Nanobody design against a Moraxella DUF4298 domain-containing protein

Target sequence: MQERINEIQELYRQWLKLNENSERILDELCQRQKIIKKLLAFYESDYRKFYDAIDGGASVDLTTKGEYSIMSEDALWNVFVEERELYEELEKLISPD

Starting nanobody, numbered sequentially along the chain: DVQLVESGGGVVQPGGSLRLSCVASGYVSDILGVGWYRQAPGKEREKVAHIFRNGFTAYADSAKGRFTISRDESKNTVYLQMNSLRPEDTAAYYCRALSLTRYRDYWGQGTLVTVSS

Structure prediction before any mutation:
């Protein structure tokens, strides 16, 4: 009896520690959605025009702090793919069974 | 749901050409873009090209100058024209439809391309 209670008490303590981050997790998911909406709007509006201008020799500084340029061919496609993959994994966690 | 069906694969000699088709049906209005991917035996799946809903296209370095992705909106079909084929292009080719409003990836079943003499 005592050993079983001790095991369950330790699991409860672990859950309490994890649960402290619940609001942070939700806030970050909300922030991701806001960012994705803005990136999609840019991709559907200005992206093609800007890409064609840069490809045609327009003088634009595309230097970054180490990440790929957002004007690269794959950057936004990869963003949308990775965002989709995250939500697919979240759905698997939430689905019964 | 969206269903994707690839076709146009086959056996071709080095230097030859093939045109792959990816026909989409179902809730096609949810598709933001279509990518072509390939997987050779023993290798990881890699993107070859994509076309986005706004018409933007991009290619992997291995495909530039040889492959062309295009779209026929009236037929809900995306094409991959593959020219100057090489043995290293041998793979199963898959189309993938990108959607942010659904929780599932949309993949075709694939079409096999073999480049050999």
């Amino acid at each position: 009896m005592q050993e079983r209670i001790n095991e369950i008490q330790e699991l409860y303590r672990q859950w309490l520690k994890l649960n402290e981050n619940s609001e942070r997790i939700l806030d970050e998911l909300c922030q991701r959605q806001k960012i994705i909406k803005k990136l999609l709007a840019f991709y559907e509006s200005d992206y093609r025009k800007f890409y064609d201008a840069i490809d045609g020799g327009a003088s634009v500084d595309l230097t970054t702090k180490g990440e790929y340029s957002i004007m690269s061919e794959d950057a936004l496609w990869n963003v949308f793919v990775e965002e989709r993959e995250l939500y697919e994994e979240l759905e698997k966690l939430i689905s019964p069974d | 749901d969206v269903q994707l069906v690839e076709s146009g694969g086959g056996v071709v000699q080095p230097g030859g050409s093939l045109r792959l088709s990816c026909v989409a049906s179902g809730y096609v209005s949810d598709i933001l873009g279509v990518g072509w991917y390939r997987q050779a035996p023993g290798k990881e799946r890699e993107k070859v090209a994509h076309i986005f809903r706004n018409g933007f296209t991009a290619y992997a370095d291995s495909a530039k100058g040889r492959f062309t992705i295009s779209r026929d909106e009236s037929k809900n079909t995306v094409y991959l024209q593959m020219n100057s084929l090489r043995p290293e292009d041998t793979a199963a080719y898959y189309c993938r439809a990108l959607s942010l409003t659904r929780y599932r990836d949309y993949w075709g079943q694939g079409t096999l391309v073999t480049v050999s003499s």

All structures and binding outcomes here are computed predictions, not measurements.

1. F52Y+Y103A, in CDR2 and CDR3, was predicted to be deleterious relative to the starting design. It added a hydroxyl to one aromatic ring and removed another ring altogether. Neither parent nor mutant could be placed reliably on the target, so contacts offer no explanation.

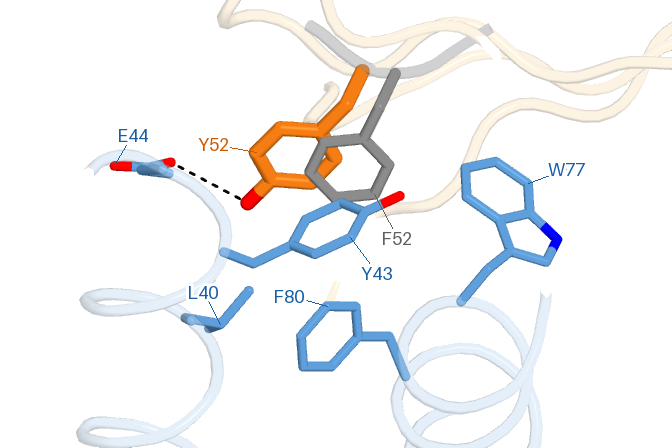
F52Y near target Y43, W77 and F80, with the old side chain gray, the new one orange and target residues blue. Only one of the repeated predictions is pictured each time, with dashes for its possible hydrogen bonds; the text goes by what most predictions agree on, which may be fewer bonds.

2. For N54H+A58L, both in CDR2, the predicted effect was negative. Both side chains grew, but the binding mode remained undefined and neither mutation could be tied to a contact.

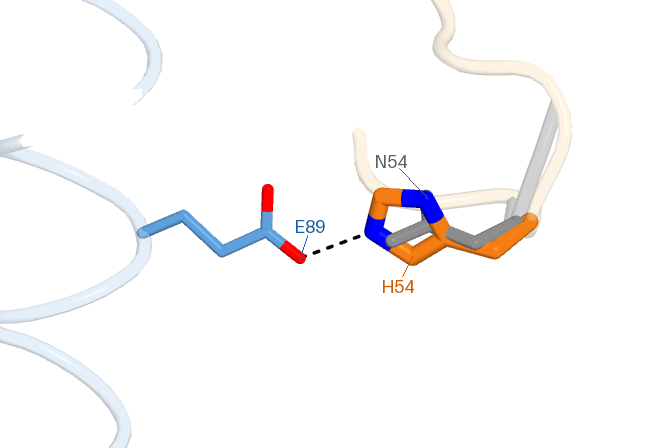
N54H near target E89, with the parent overlaid on the mutant's pose.

3. L32I+G33P+G35R+R102D had a negative predicted effect. It replaced two flexible CDR1 glycines, reshaped a nearby leucine and reversed a CDR3 charge. With no dependable model of the complex to explain the result, the starting design stayed the parent.

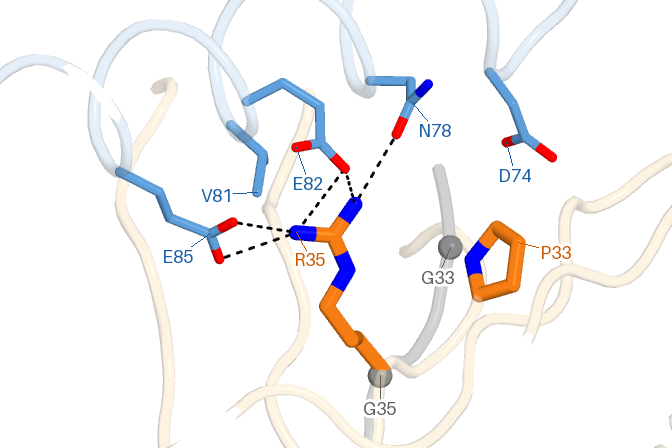
G35R and G33P near target D74, N78, V81, E82 and E85, with the parent overlaid on the mutant's pose.

4. A58G+D105T was predicted to be strongly beneficial and became the parent. A defined binding mode emerged, in which T105 in CDR3 rested against target R84 and hydrogen-bonded through its backbone to target E88. G58 in CDR2 only grazed target E73 and D74. Removing a negative charge near the target's glutamates may have helped, as may removing a methyl group near E73, but the two mutations were not separated.

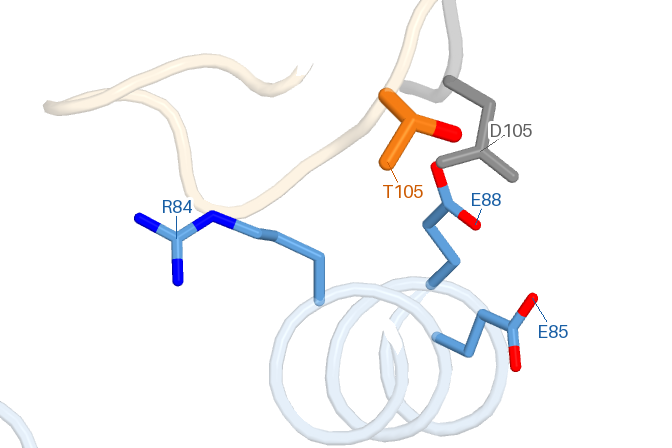
D105T with target R84, E85 and E88.

5. G33A+F52M was predicted to be neutral and was not kept. In CDR2, methionine covered the same target aromatics as phenylalanine, Y43, W77 and F80, suggesting that a flexible hydrophobic chain could stand in for the ring. A33 in CDR1 made fuller contact with target W77 than glycine had. Other contacts were traded: binder L98 reached target F80, while binder L32 left target L40.

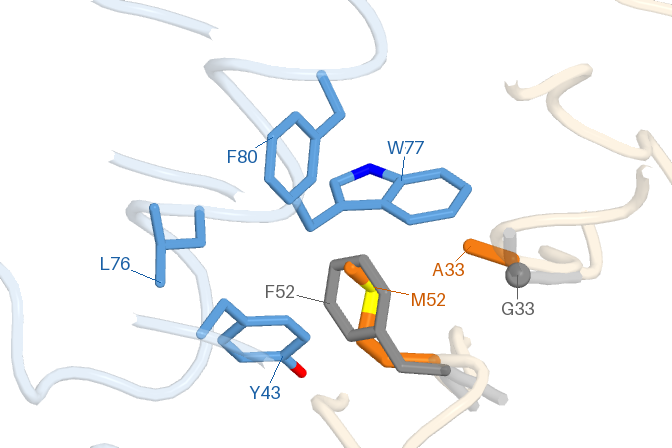
F52M and G33A with target Y43, L76, W77 and F80.

6. The predicted effect of R96I+L100F, both in CDR3, was negative. R96 had formed a salt bridge with target E85, whereas isoleucine lay against target W77. F100 reached target L40 and E44 but lacked leucine's backbone hydrogen bond to target R84, and binder R104 and T105 lost packing contacts. The new nonpolar contacts apparently did not compensate for those given up.

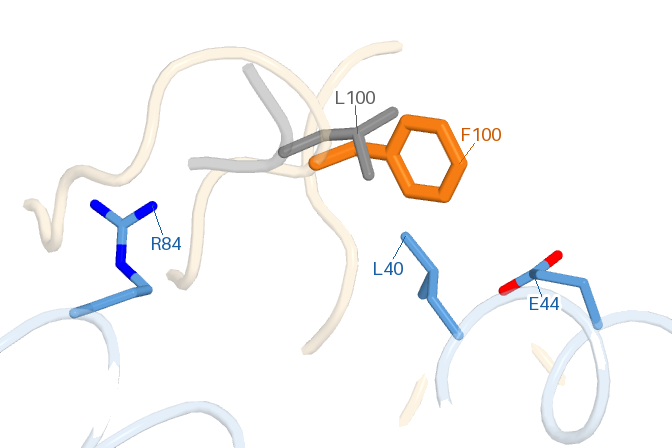
L100F with target L40, E44 and R84.

7. G35I+Y103V was predicted to be strongly deleterious. In the parent, G35 in CDR1 sat at the edge of target W77, and Y103 in CDR3 lay against target Y87. The mutant had no reliable binding mode. Isoleucine may have crowded the tryptophan, or valine may have been too short to reach the tyrosine.

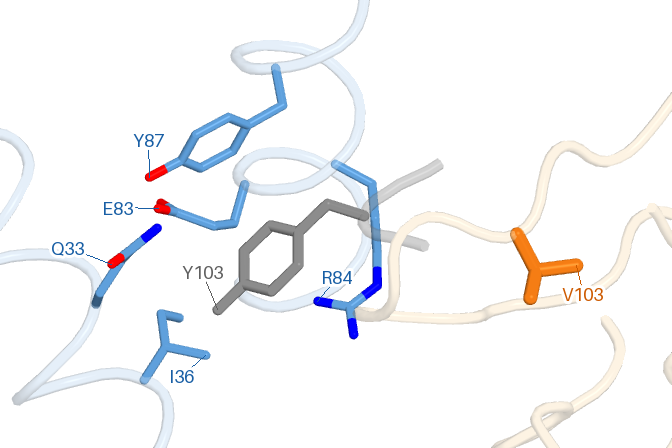
Y103V near target Q33, R84 and Y87, with the mutant overlaid on the parent's pose.

8. With F56G+R104Y, the predicted effect was negative. F56 in CDR2 had nestled against target Y47, R48 and Y51, while glycine only brushed R48. R104 in CDR3 had lain along target E88 and formed a salt bridge with E91, but tyrosine made only glancing contacts there. Binder R53 also lost its salt bridge to target E44. Lost aromatic packing and lost charge pairing were both plausible causes.

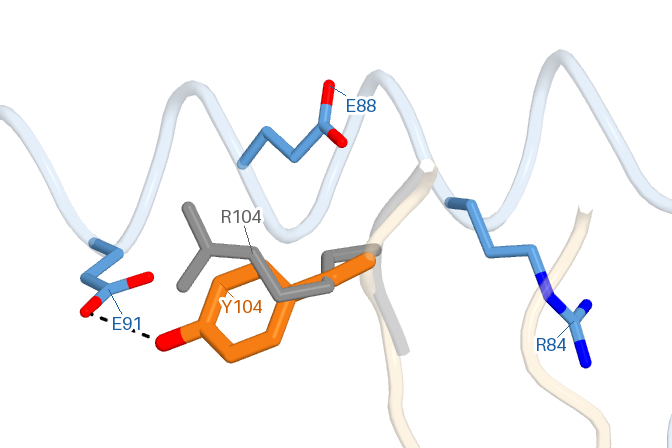
R104Y with target R84, E88 and E91.

9. R53K+Y59N+L98W+Y103K had a large negative predicted effect. In the parent's CDR2, R53 paired with target E44 and the Y59 backbone bonded to target E73. In its CDR3, L98 sat against target W77 and V81, and Y103 against Y87. The mutant could not be positioned with confidence. Tryptophan may have been too bulky for the leucine's site, though four simultaneous mutations left the cause open.

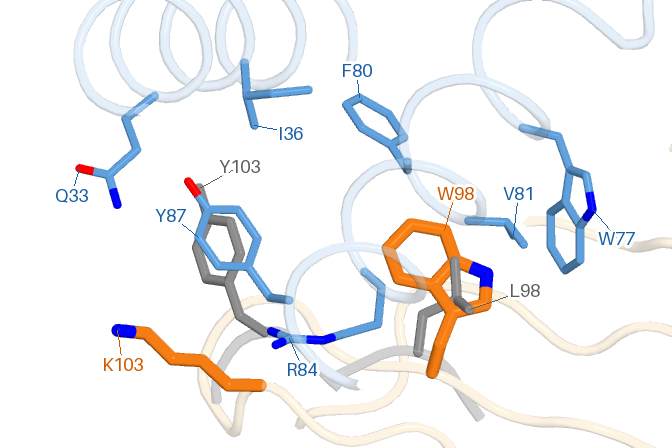
L98W and Y103K with target W77, F80, V81 and Y87.

10. R53K+Y59I, both in CDR2, was predicted to be neutral, leaving the parent unchanged. Lysine did not maintain arginine's salt bridge to target E44, so that pairing seemed dispensable, and R53K alone was unlikely to explain mutant 9. I59 kept the hydrogen bond to target E73, which used the binder's backbone and did not need the tyrosine ring.

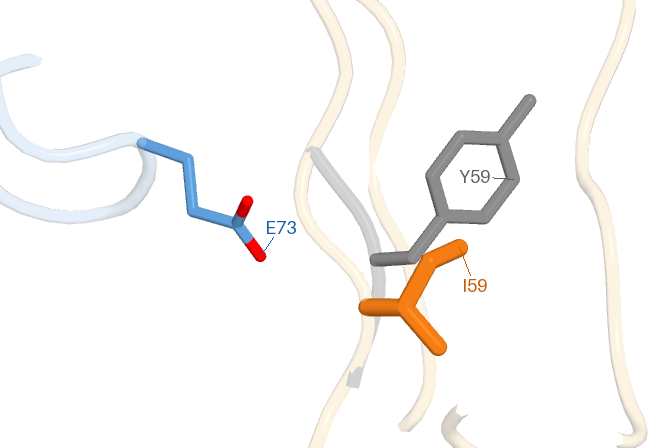
Y59I with target E73.

11. For F52M+R53D+L100R+Y103R the predicted effect was positive, and all four mutations were carried forward. In CDR2, M52 retained the contacts with target Y43, W77 and F80, while D53 exchanged the E44 salt bridge for hydrogen bonds to Y43. In CDR3, R100 took over the pairing with target E44 and kept the backbone bond to R84. R103 touched target Q33 as well as Y87. Binder R104 lost its salt bridge to target E91. The new arginines plausibly suited this acidic target, offering long aliphatic stems as well as charge, but no single mutation could be credited.

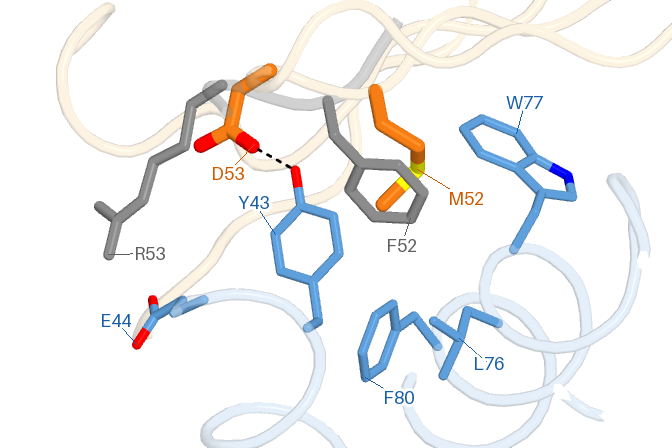
F52M and R53D with target Y43, E44, W77 and F80.

12. T57Y+R104N was predicted to be deleterious. Position 57 in CDR2 barely reached target E73 with either side chain. In CDR3, the shorter, uncharged N104 only skimmed target E88, against which arginine had packed, and binder R100 lost its backbone bond to target R84. As in mutant 8, the result was consistent with a preference for arginine at 104.

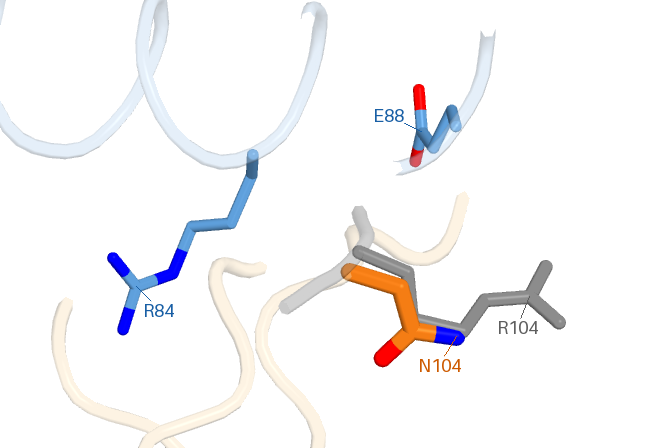
R104N with target R84 and E88.

13. The predicted effect of G33L+Y59S was strongly negative. G33 in CDR1 had bordered target W77, and Y59 in CDR2 had made the backbone bond to target E73, but the mutant lacked a credible pose. Since alanine had been tolerated at 33, leucine may have exceeded the available room. Alternatively, position 59 may need a sizeable hydrophobic residue, as isoleucine was tolerated while asparagine and serine appeared only in mutants that lost the pose.

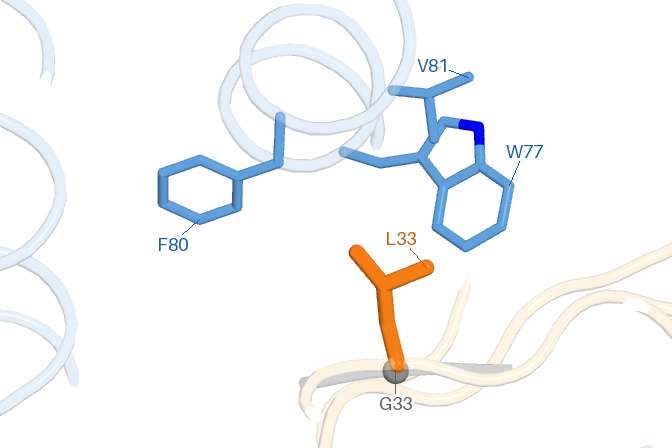
G33L with target W77, F80 and V81.

14. L32G+R100L was predicted to be highly deleterious. L32 in CDR1 had filled a hydrophobic patch of target L40, Y43 and F80, whereas glycine kept only a faint contact with Y43. Restoring leucine at 100 in CDR3 removed the salt bridge to target E44 and the backbone bond to R84. Binder T105 also lost a hydrogen bond to target E88. Because an earlier parent had carried L100, the emptied patch probably contributed to so large a drop.

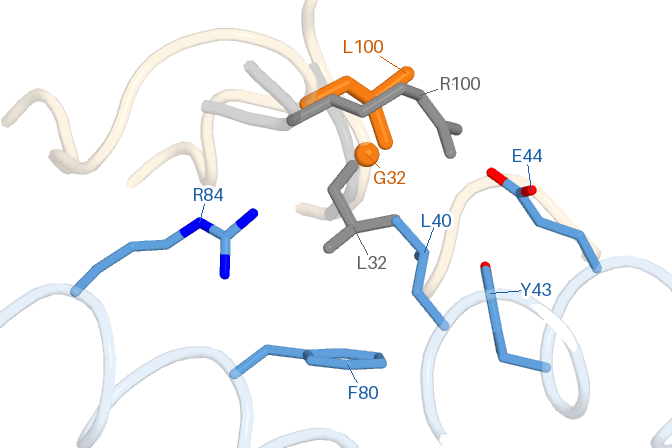
L32G and R100L with target L40, Y43, E44, F80 and R84.

15. F56W+G58D, both in CDR2, had a strongly negative predicted effect. The parent's F56 fitted against target Y47, R48 and Y51, and G58 lay just beside target E73 and D74. No trustworthy pose remained. Aspartate next to those carboxylates would be expected to cause repulsion, although the larger ring at 56 may also have fitted poorly.

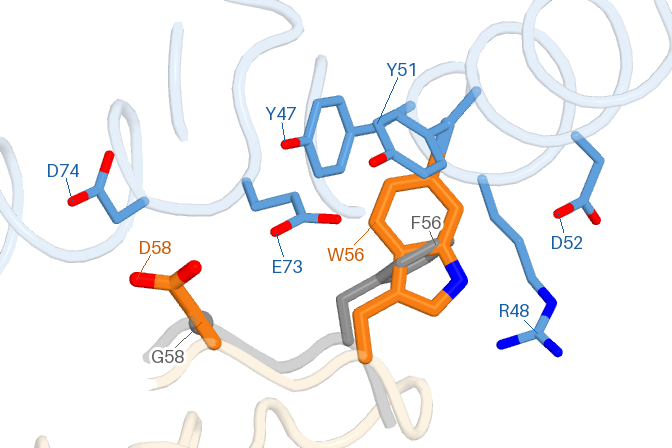
F56W and G58D with target Y47, R48, Y51, E73 and D74.

16. N54G+S99T was predicted to be beneficial and became the new parent. G54 in CDR2 gave up asparagine's side-chain contacts with target Y43 but kept the backbone hydrogen bonds to Y43 and R48. T99 in CDR3 likewise kept serine's backbone bond to target R84. Around them, binder F56 gained contact with target Y43, L98 settled against target R84, and R102 replaced R100 in bonding to R84 through the backbone. Binder T105 lost a hydrogen bond to target E88. The gain may have come from a subtle reseating of the loops, to which either mutation could have contributed.

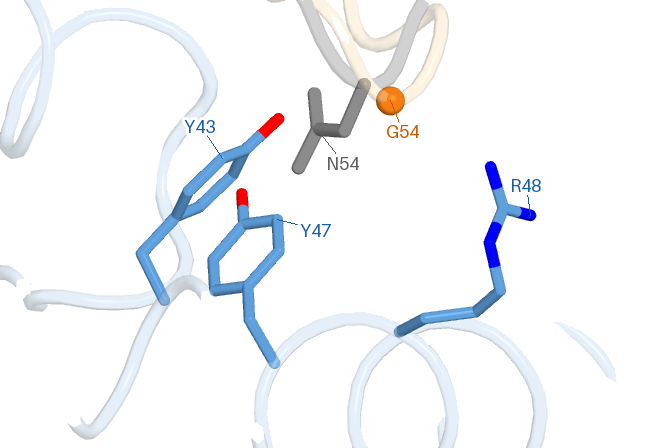
N54G with target Y43, Y47 and R48.

17. For R102L+R104I, both in CDR3, the predicted effect was large and negative. L102 kept the backbone bond to target R84 and added contact with F80, but I104 lost arginine's packing against target E88. Binder L98 drew away from target W77, and T99 and T105 lost their backbone bonds to target R84 and E88, respectively. Removing two positive charges from a loop facing an acidic helix may have loosened its fit.

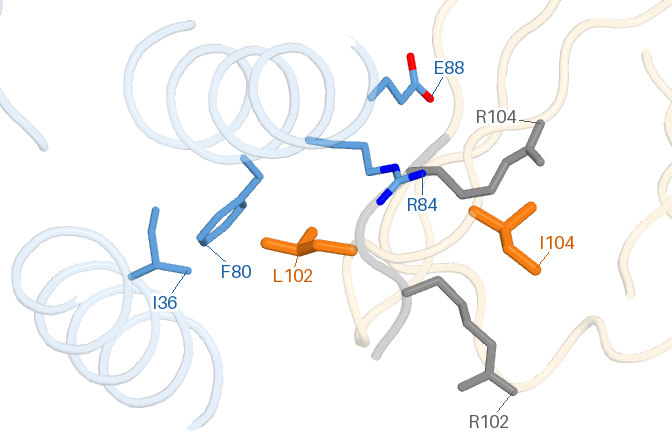
R102L and R104I with target I36, F80, R84 and E88.

18. V34L+G54H was predicted to be neutral and was not adopted. Position 34 in CDR1 stayed at the fringe of target W77. H54 in CDR2 preserved the backbone bonds to target Y43 and R48 and added packing against Y43 and E44 without a net predicted gain. This suggested that the backbone did most of the work at 54.

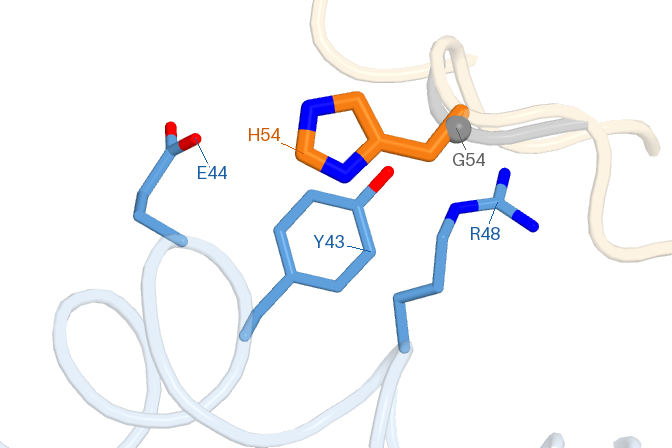
G54H with target Y43, E44 and R48.

19. G33I+R100Y was predicted to be severely deleterious. It put a branched side chain in CDR1 beside target W77 and removed the CDR3 arginine that paired with target E44. The binding mode became uncertain. Crowding at 33 would agree with mutant 13, but the lost salt bridge could also have mattered.

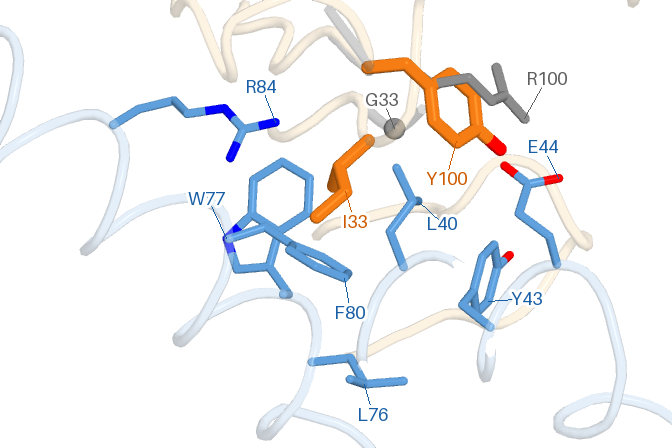
R100Y and G33I near target E44, W77, F80 and R84, with the mutant overlaid on the parent's pose.

The best design was mutant 16, carrying F52M+R53D+N54G+A58G+S99T+L100R+Y103R+D105T. Its predicted binding was far better than that of the starting design, although its modelled interface was only moderately confident.

Final sequence: DVQLVESGGGVVQPGGSLRLSCVASGYVSDILGVGWYRQAPGKEREKVAHIMDGGFTGYADSAKGRFTISRDESKNTVYLQMNSLRPEDTAAYYCRALTRTRRRTYWGQGTLVTVSS

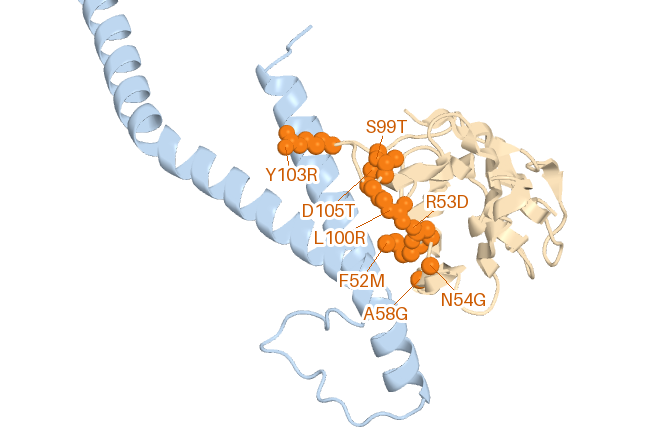
The final complex, with the target pale blue, the binder pale orange and side chains that differ from the start shown as orange spheres.

The predictions favored a binder that covered the target's helical patch of L40, Y43, W77, F80 and V81 with medium-sized hydrophobic side chains: leucine at binder 32 and 98, and methionine or phenylalanine at 52. Binder F56 extended this cover to target Y47, R48 and Y51. Framework Y37 and K47 and CDR2 H50, none of them mutated, also surrounded target W77, with K47 pairing with target D74.

Around that core, the predictions favored an arginine-rich CDR3, with R96 at target E85, R100 at E44, R103 at Q33 and Y87, and R104 at E88. Uncharged T105 sat between target R84 and E88, and binder D53 hydrogen-bonded to target Y43. Binder positions 54, 59, 99 and 102 bonded through their backbones, so loop shape probably mattered as much as side-chain identity there.

Most mutations were tested in combination, so the cautions remain inferences. The predictions argued against residues larger than alanine at 33, bulk at 35 or 98, small polar residues at 59, stripping the side chain from 32 or 56, replacing the CDR3 arginines, and placing aspartate at 58 or 105, close to the target's own carboxylates.